Side-chain replacements in a minibinder against ThiS

The target was the ThiS protein from Gammaproteobacteria.

Target sequence: MPSLQRIVTCTTEGAATVLMTIYLNQQAIQTDISSSLFHLHAQLSLPSQGCVFSLNGQVVPRSEWQHTKLNSGDEISLFQAIAGG

Starting binder sequence: PSPLEEFVERRLRNPRDRRLFARVLEELERRARAAGDEDIAEAIAAVKNNVREAIRRREDPDSAAMRQVKQQLVSLFRALGLSPREVAELLAQQ

Modelled complex:
Amino acid sequence: MPSLQRIVTCTTEGAATVLMTIYLNQQAIQTDISSSLFHLHAQLSLPSQGCVFSLNGQVVPRSEWQHTKLNSGDEISLFQAIAGG
Amino acid sequence: PSPLEEFVERRLRNPRDRRLFARVLEELERRARAAGDEDIAEAIAAVKNNVREAIRRREDPDSAAMRQVKQQLVSLFRALGLSPREVAELLAQQ
């Protein structure tokens, strides 16, 4: 009984901390395996407006960010005005 | 570096070509808005504004700001599915 409970607890904690690698502007970053573009936007502390993402060569509308689940190895580009302009 | 990245980097060293990039982006933005692709148009506008700012500031070809502009142009053209040849043709039309 203790072994089964320990295994279940460990699996739950492992799933809660599982990270994956994605590529943002060709730089590897880590994100939660359950991340969407909405989560990634928050993770990067980006402004609420003026940001556009593409995912694997496709621009993704802002309305779809929370439904756009990311997968390991995904290539994401961020477009925004550079500071100072 | 990809062929697209090498092409964009080479062209960005010439100030006249920076202005051609800005004009190409203006045209691509107009096309995107006319097609109703507002998110694509917004991405193009952001990169266009960054190119125009680099021109206004007369950025050195080797500056950090110019490297960022290069990365944005490359990422944008890749997202639009444009080859180096297609970009060159767009530049020549301006």

Every structure and every effect on binding described here was computed rather than measured, and is at best a plausible estimate.

1. Ser75Asn + Ala79Leu in the binder caused a large predicted loss against the starting design. In helix 4, Ser75 had rested on target Phe79, while Ala79 had grazed target Ser54 and Gly57. With both side chains enlarged, the binder could not be placed reliably, so the cause was unclear. The starting design remained the current lead.

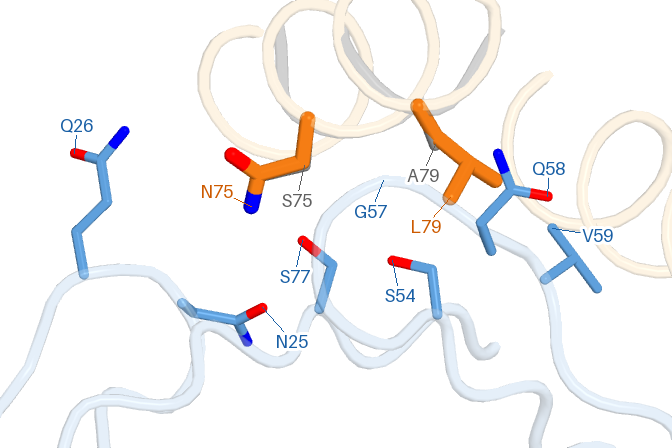
Ala79Leu and Ser75Asn laid onto the earlier pose near target Asn25, Gln26, Gly57 and Val59, with old side chains gray, new ones orange and target residues blue. Throughout, dashed lines are the polar contacts of just the one model drawn; only those that persist from model to model count as bonds in the text.

2. With Asn50Ser + Ser75Asn, predicted affinity fell sharply. Binder Asn50, in helix 3, had hydrogen-bonded to the backbone of target Gln80 and Ile82. A shorter serine might not reach that far, but no dependable pose emerged to show which replacement mattered.

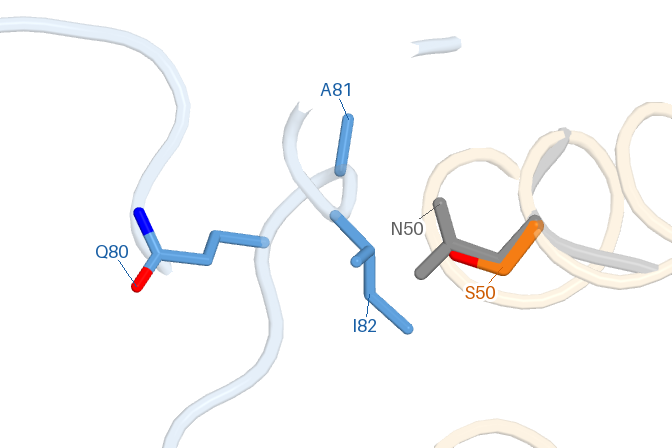
Asn50Ser laid onto the earlier pose beside target Gln80, Ala81 and Ile82.

3. Asn50Ser + Glu53Thr ranked lower than the current lead. The binder again gave up the Asn50 amide, along with a helix 3 glutamate that had only brushed target Gly84. Threonine suits a helix less well than glutamate and may have contributed, but the new contacts were uncertain.

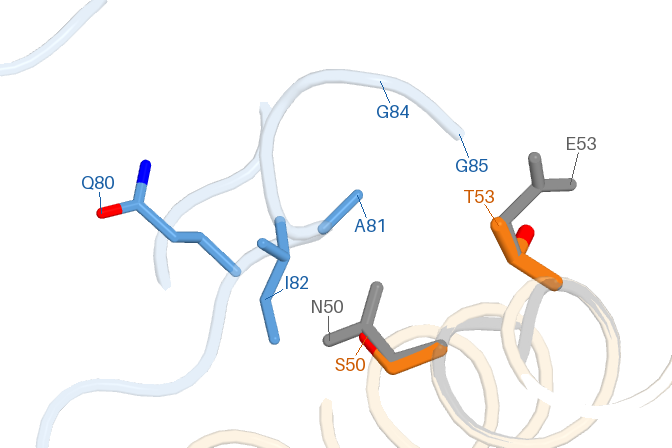
Asn50Ser and Glu53Thr laid onto the earlier pose near target Gln80, Ile82 and Gly84.

4. Asp39Glu + Ala79Ser left predicted binding about the same. The longer acid in helix 3 still leaned on target Pro61, and binder Ser79 only skimmed target Ser54, Gly57 and Phe79. These modest replacements altered little and were not kept.

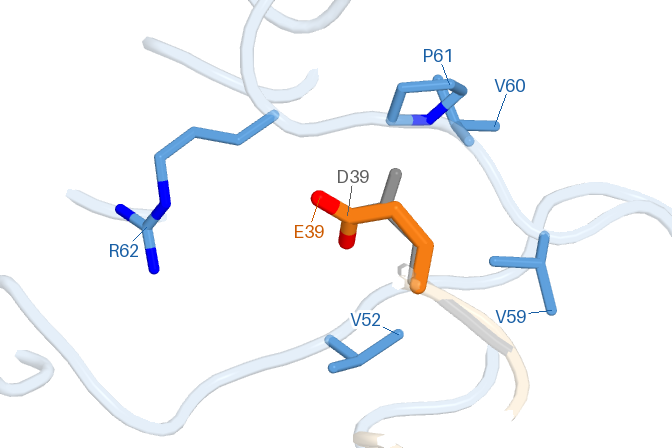
Asp39Glu beside target Val59, Pro61 and Arg62.

5. The modelled interface deteriorated badly with Glu42Pro + Leu76Phe. Binder Glu42 had lain against target Val52, and binder Leu76 against target Phe79. Proline lacks the backbone NH used in helical hydrogen bonding and could have distorted helix 3, while phenylalanine could have crowded its site. Without a trustworthy pose, both ideas remained conjecture.

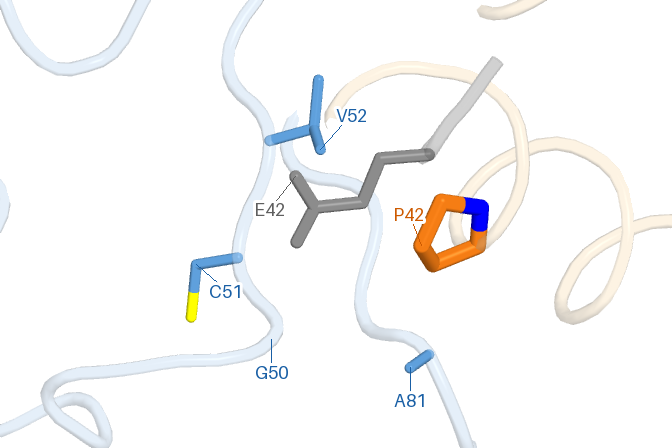
Glu42Pro near target Gly50, Cys51 and Val52.

6. Predicted binding was weaker for Ala46Val + Gln72Leu. Binder Ala46, in helix 3, had met target Gln80, and binder Gln72, in helix 4, had lightly touched target Leu78 through Gln80. The more hydrophobic pair gave no reliable placement, leaving the loss unexplained.

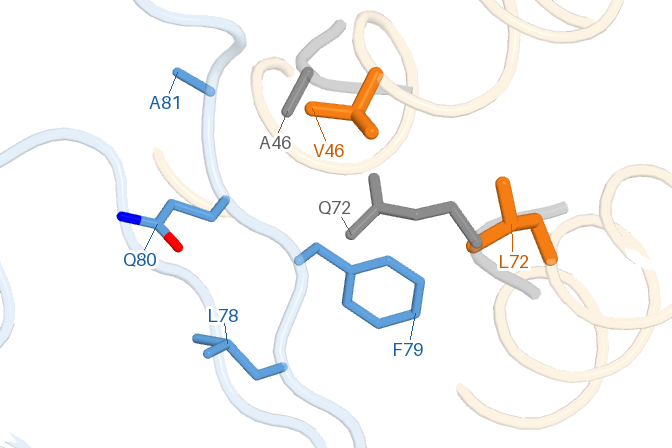
Ala46Val and Gln72Leu beside target Leu78, Phe79 and Gln80.

7. With Ala46Ile + Ala79Leu, predicted affinity rose sharply. Binder Ile46 kept the contact with target Gln80 and also reached target Phe79. Binder Leu79 settled against target Gly57, Gln58, Val59 and Phe79, a surface alanine had hardly engaged, and binder Gln72 gained packing on target Phe79 and Ile82. The larger aliphatic groups probably filled space around the target's aromatic ring. Neither could be credited alone, and Leu79 had been part of a large loss in variant 1. This variant became the current lead.

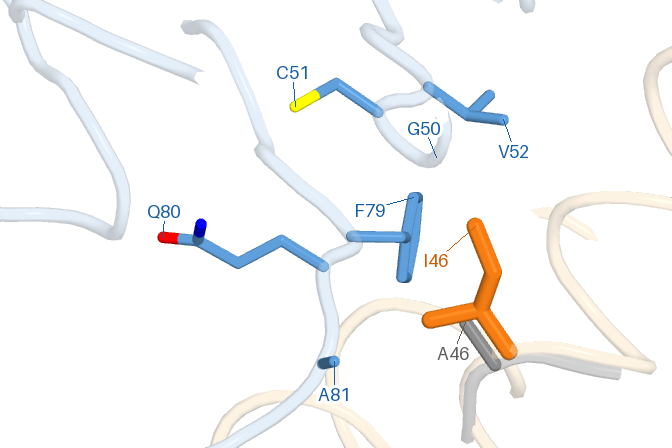
Ala46Ile beside target Val52, Phe79 and Gln80.

8. Asn50Gln + Ala65Phe brought a predicted loss against the new lead. Both new side chains lay against target Ile82, but binder Gln50 lacked asparagine's hydrogen bonds to the target backbone, and binder Gln72 came away from target Phe79. An extra methylene may have misplaced the amide, with the new ring on helix 4 failing to compensate.

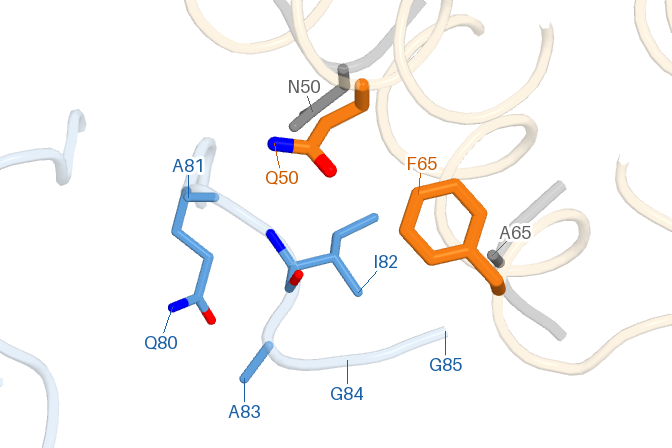
Asn50Gln and Ala65Phe along target Gln80 through Gly85.

9. Glu42His + Arg78Leu ranked far lower. Binder Glu42 had contacted target Val52, whereas Arg78 in helix 4 had scarcely reached target Gln26. The variant gave up two charged residues that favor helices, but its pose was too uncertain for contacts to explain the result.

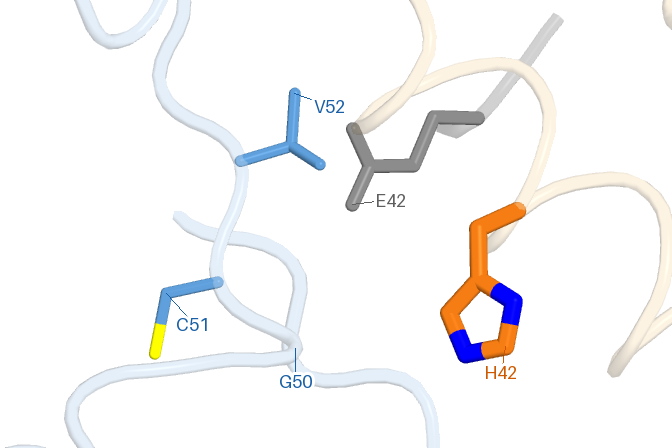
Glu42His near target Gly50, Cys51 and Val52.

10. Predicted affinity held steady with Asp37Arg + Asp39Gly. Binder loop position 37 made no lasting target contact before or after. Glycine gave up the packing of binder Asp39 on target Val59 and Pro61, while binder Ala65 gained contact with target Gly84. The aspartate seemed dispensable in this setting, and the current lead was retained.

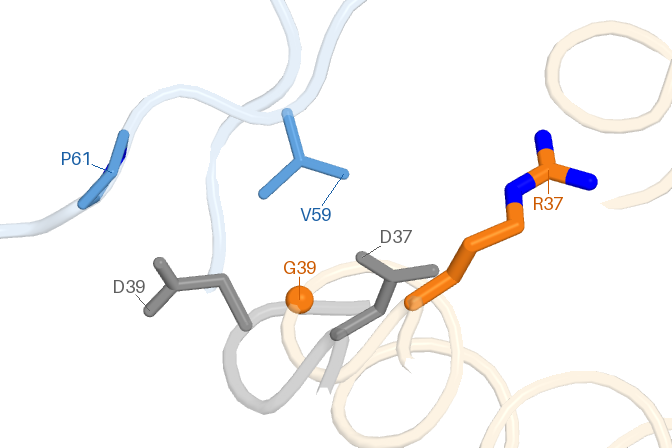
Asp39Gly and Asp37Arg with target Val59 and Pro61.

11. Ala43Met + Asn50Met made predicted binding much weaker. In helix 3, Met43 added target Val59 to alanine's contacts with target Val52 and Phe79. Binder Met50 still touched target Ile82 but lost the backbone hydrogen bonds, and binder Gln72 lost its own to target Gln80. Added hydrophobic contact apparently did not replace these polar bonds, though crowding at position 43 was also possible.

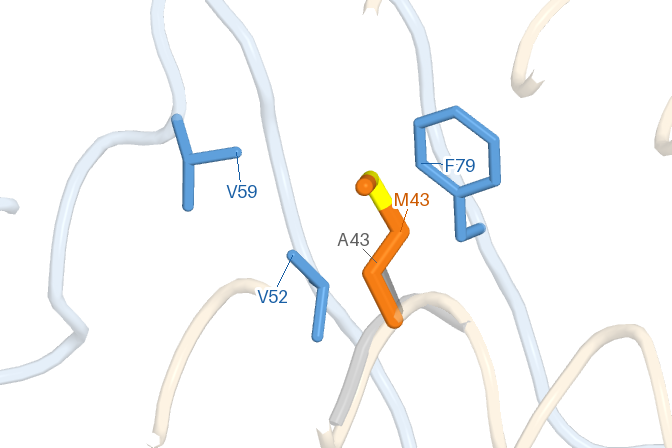
Ala43Met among target Val52, Val59 and Phe79.

12. The modelled interface improved with Ser75Asn + Arg78Thr. Binder Asn75 stayed against target Phe79, added target Ser77 and hydrogen-bonded to target Asn25 and Gln26. Binder Thr78 made no lasting contact, so the amide reaching this polar loop was the likelier cause, though it was not isolated. Asn75 and Leu79 had fared badly together in variant 1, which lacked Ile46 and Thr78, suggesting that their value depended on the surrounding sequence. Both replacements were carried into the current lead.

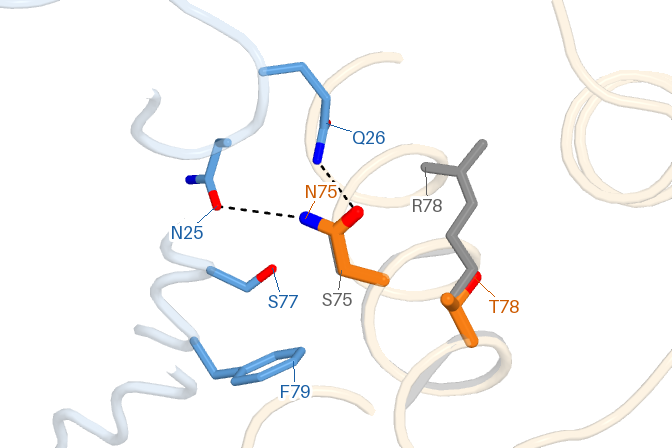
Ser75Asn and Arg78Thr near target Asn25, Gln26, Ser77 and Phe79.

13. Gln72Val + Asn75Tyr produced a large predicted loss. Binder Gln72 had hydrogen-bonded to the backbone of target Gln80, and binder Asn75 to target Asn25 and Gln26. Valine has no polar side chain and tyrosine is much bulkier than asparagine, so those bonds were plausibly disrupted, although no credible pose showed it.

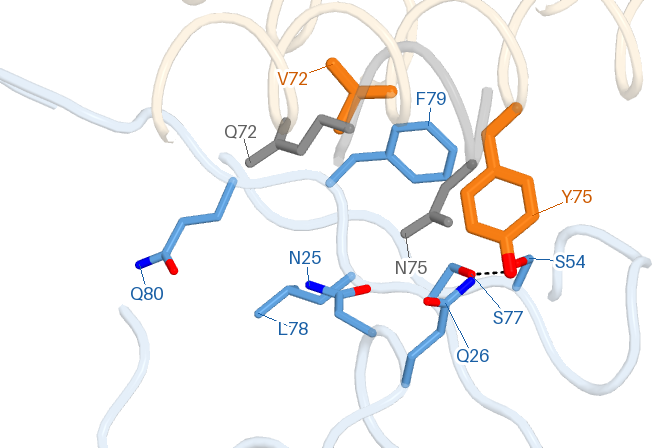
Asn75Tyr and Gln72Val near target Asn25, Gln26, Phe79 and Gln80.

14. Predicted affinity fell steeply with Asp39Gly + Gln71His. Binder Gln71, in helix 4, had hydrogen-bonded to target Gln26 and the backbone of target Asn25, whereas histidine held no steady contact. Binder Gly39 lost the packing on target Val59 and Pro61, the pose shifted, and binder Ile46 left target Phe79. Since Gly39 had been tolerated in variant 10, losing Gln71 was the more probable cause.

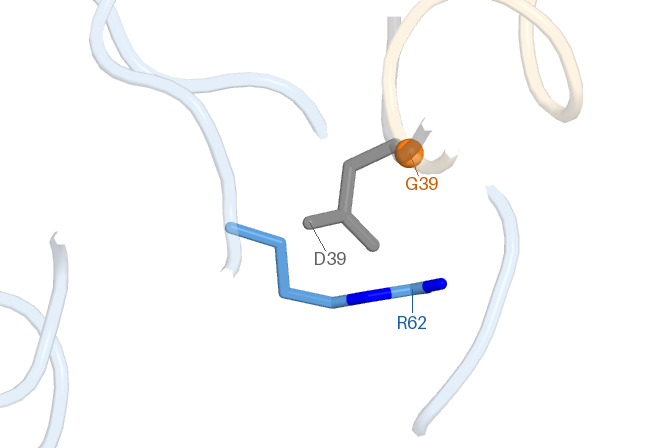
Asp39Gly near target Arg62, with the old binder laid onto the new pose.

15. Gln68Leu + Asn75His ranked lower. Binder His75 rested on target Asn25, Ser77 and Phe79 but made none of asparagine's hydrogen bonds. Earlier in helix 4, Leu68 only grazed target Ile82, where glutamine had packed. Either change could have mattered, and the result again fitted a preference for a small amide at binder position 75.

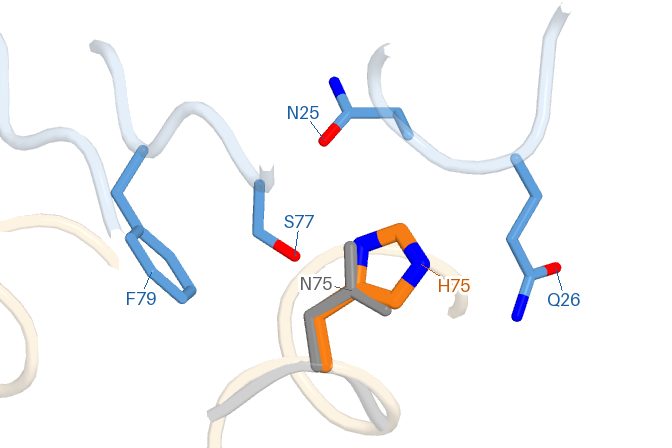
Asn75His beside target Asn25, Gln26, Ser77 and Phe79.

16. With Val47Leu + Ala65Ser, the modelled interface deteriorated greatly. Binder Leu47, in helix 3, still met target Phe79, while Ser65 traded alanine's packing on target Gly84 for a faint touch on target Gly85. The binder moved, and its Asp39 and Glu42 lost their former packing. A larger residue against the aromatic ring may have displaced helix 3, but the two effects could not be separated.

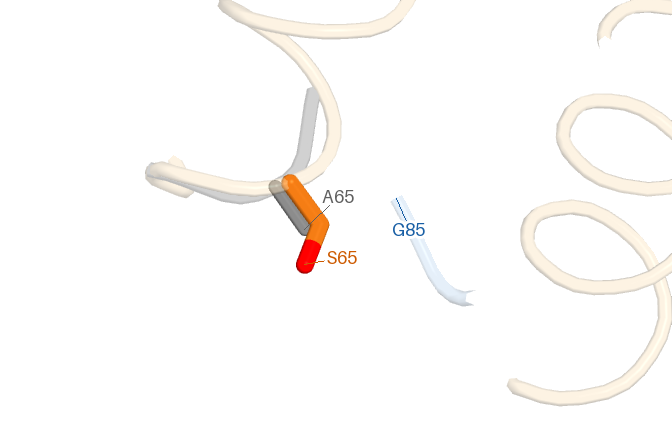
Ala65Ser near target Gly85, with the old binder laid onto the new pose.

17. Asn50Ser + Arg56Ala made no appreciable difference to predicted binding. Binder position 56, in helix 3, had no steady target contact either way. Ser50 lost the hydrogen bonds to the target backbone, but binder Glu53 and Arg57 came against target Ile82, and binder Ile46 against target Cys51, perhaps compensating. Asn50 was therefore not essential here, despite the losses in variants 2 and 3. Neither replacement was kept.

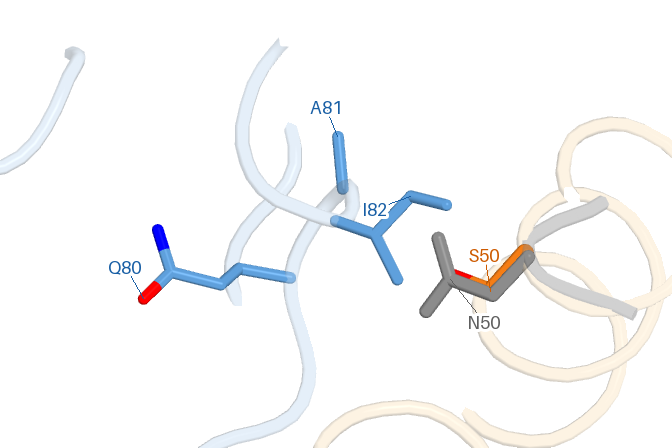
Asn50Ser beside target Gln80, Ala81 and Ile82.

18. Predicted binding was weaker with Arg57Ala + Leu76Phe. Shortening binder Arg57, at the end of helix 3, removed its contact with target Gly84, and binder Glu59 lost its hydrogen bond to the backbone of target Gly85. Binder Phe76 met target Phe79 as leucine had. A looser hold on the target's tail could explain this, as could the bulk of Phe76, also present in variant 5.

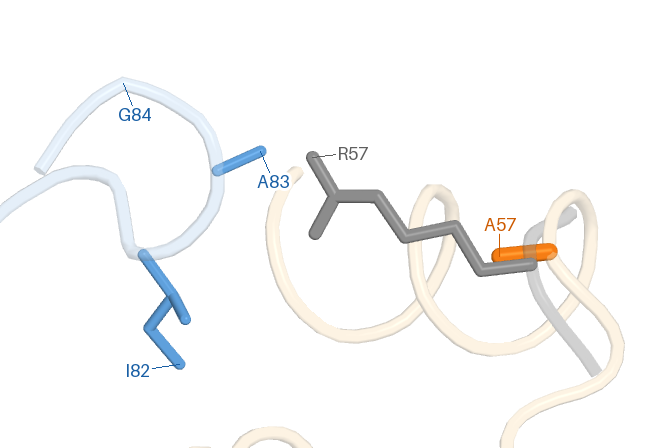
Arg57Ala near target Ile82, Ala83 and Gly84.

The best design overall was variant 12, which carried Ala46Ile + Ser75Asn + Arg78Thr + Ala79Leu. It ranked far higher than the start and had a confidently predicted interface.

Final binder sequence: PSPLEEFVERRLRNPRDRRLFARVLEELERRARAAGDEDIAEAIAIVKNNVREAIRRREDPDSAAMRQVKQQLVNLFTLLGLSPREVAELLAQQ

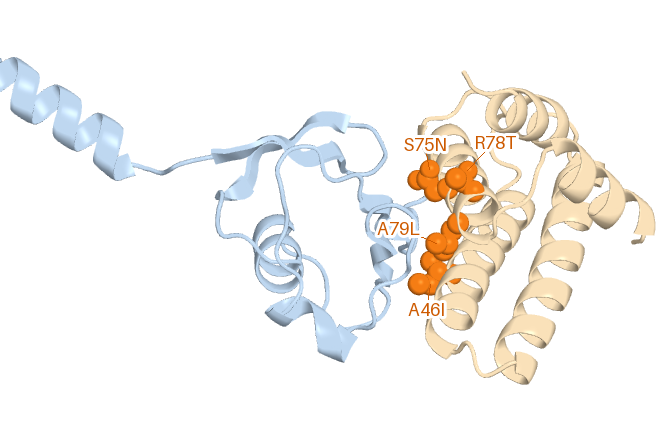
The whole final complex, with the target pale blue, the binder pale orange and side chains that differ from the start as orange spheres.

The predictions favored a binder whose helices 3 and 4 surrounded target Phe79 with aliphatic side chains. Binder Ile46 and Leu79 together gave the largest predicted gain, joining Ala43, Val47 and Leu76 around that ring. Extra bulk was not favored everywhere: variants with Met43, Leu47 or Phe76 ranked lower, although each also carried a second replacement.

Around this core, the predictions favored amides able to reach polar partners: binder Gln71 and Asn75 for target Asn25 and Gln26, Gln72 for the backbone of target Gln80, and Asn50 for that of target Gln80 and Ile82. Binder position 50 tolerated serine in one setting, and position 39 appeared fairly permissive. Within the limits of paired replacements, the predictions argued against longer side chains at binder position 50, aromatic rings at 75, removing the glutamines at 71 and 72, and proline or histidine at 42.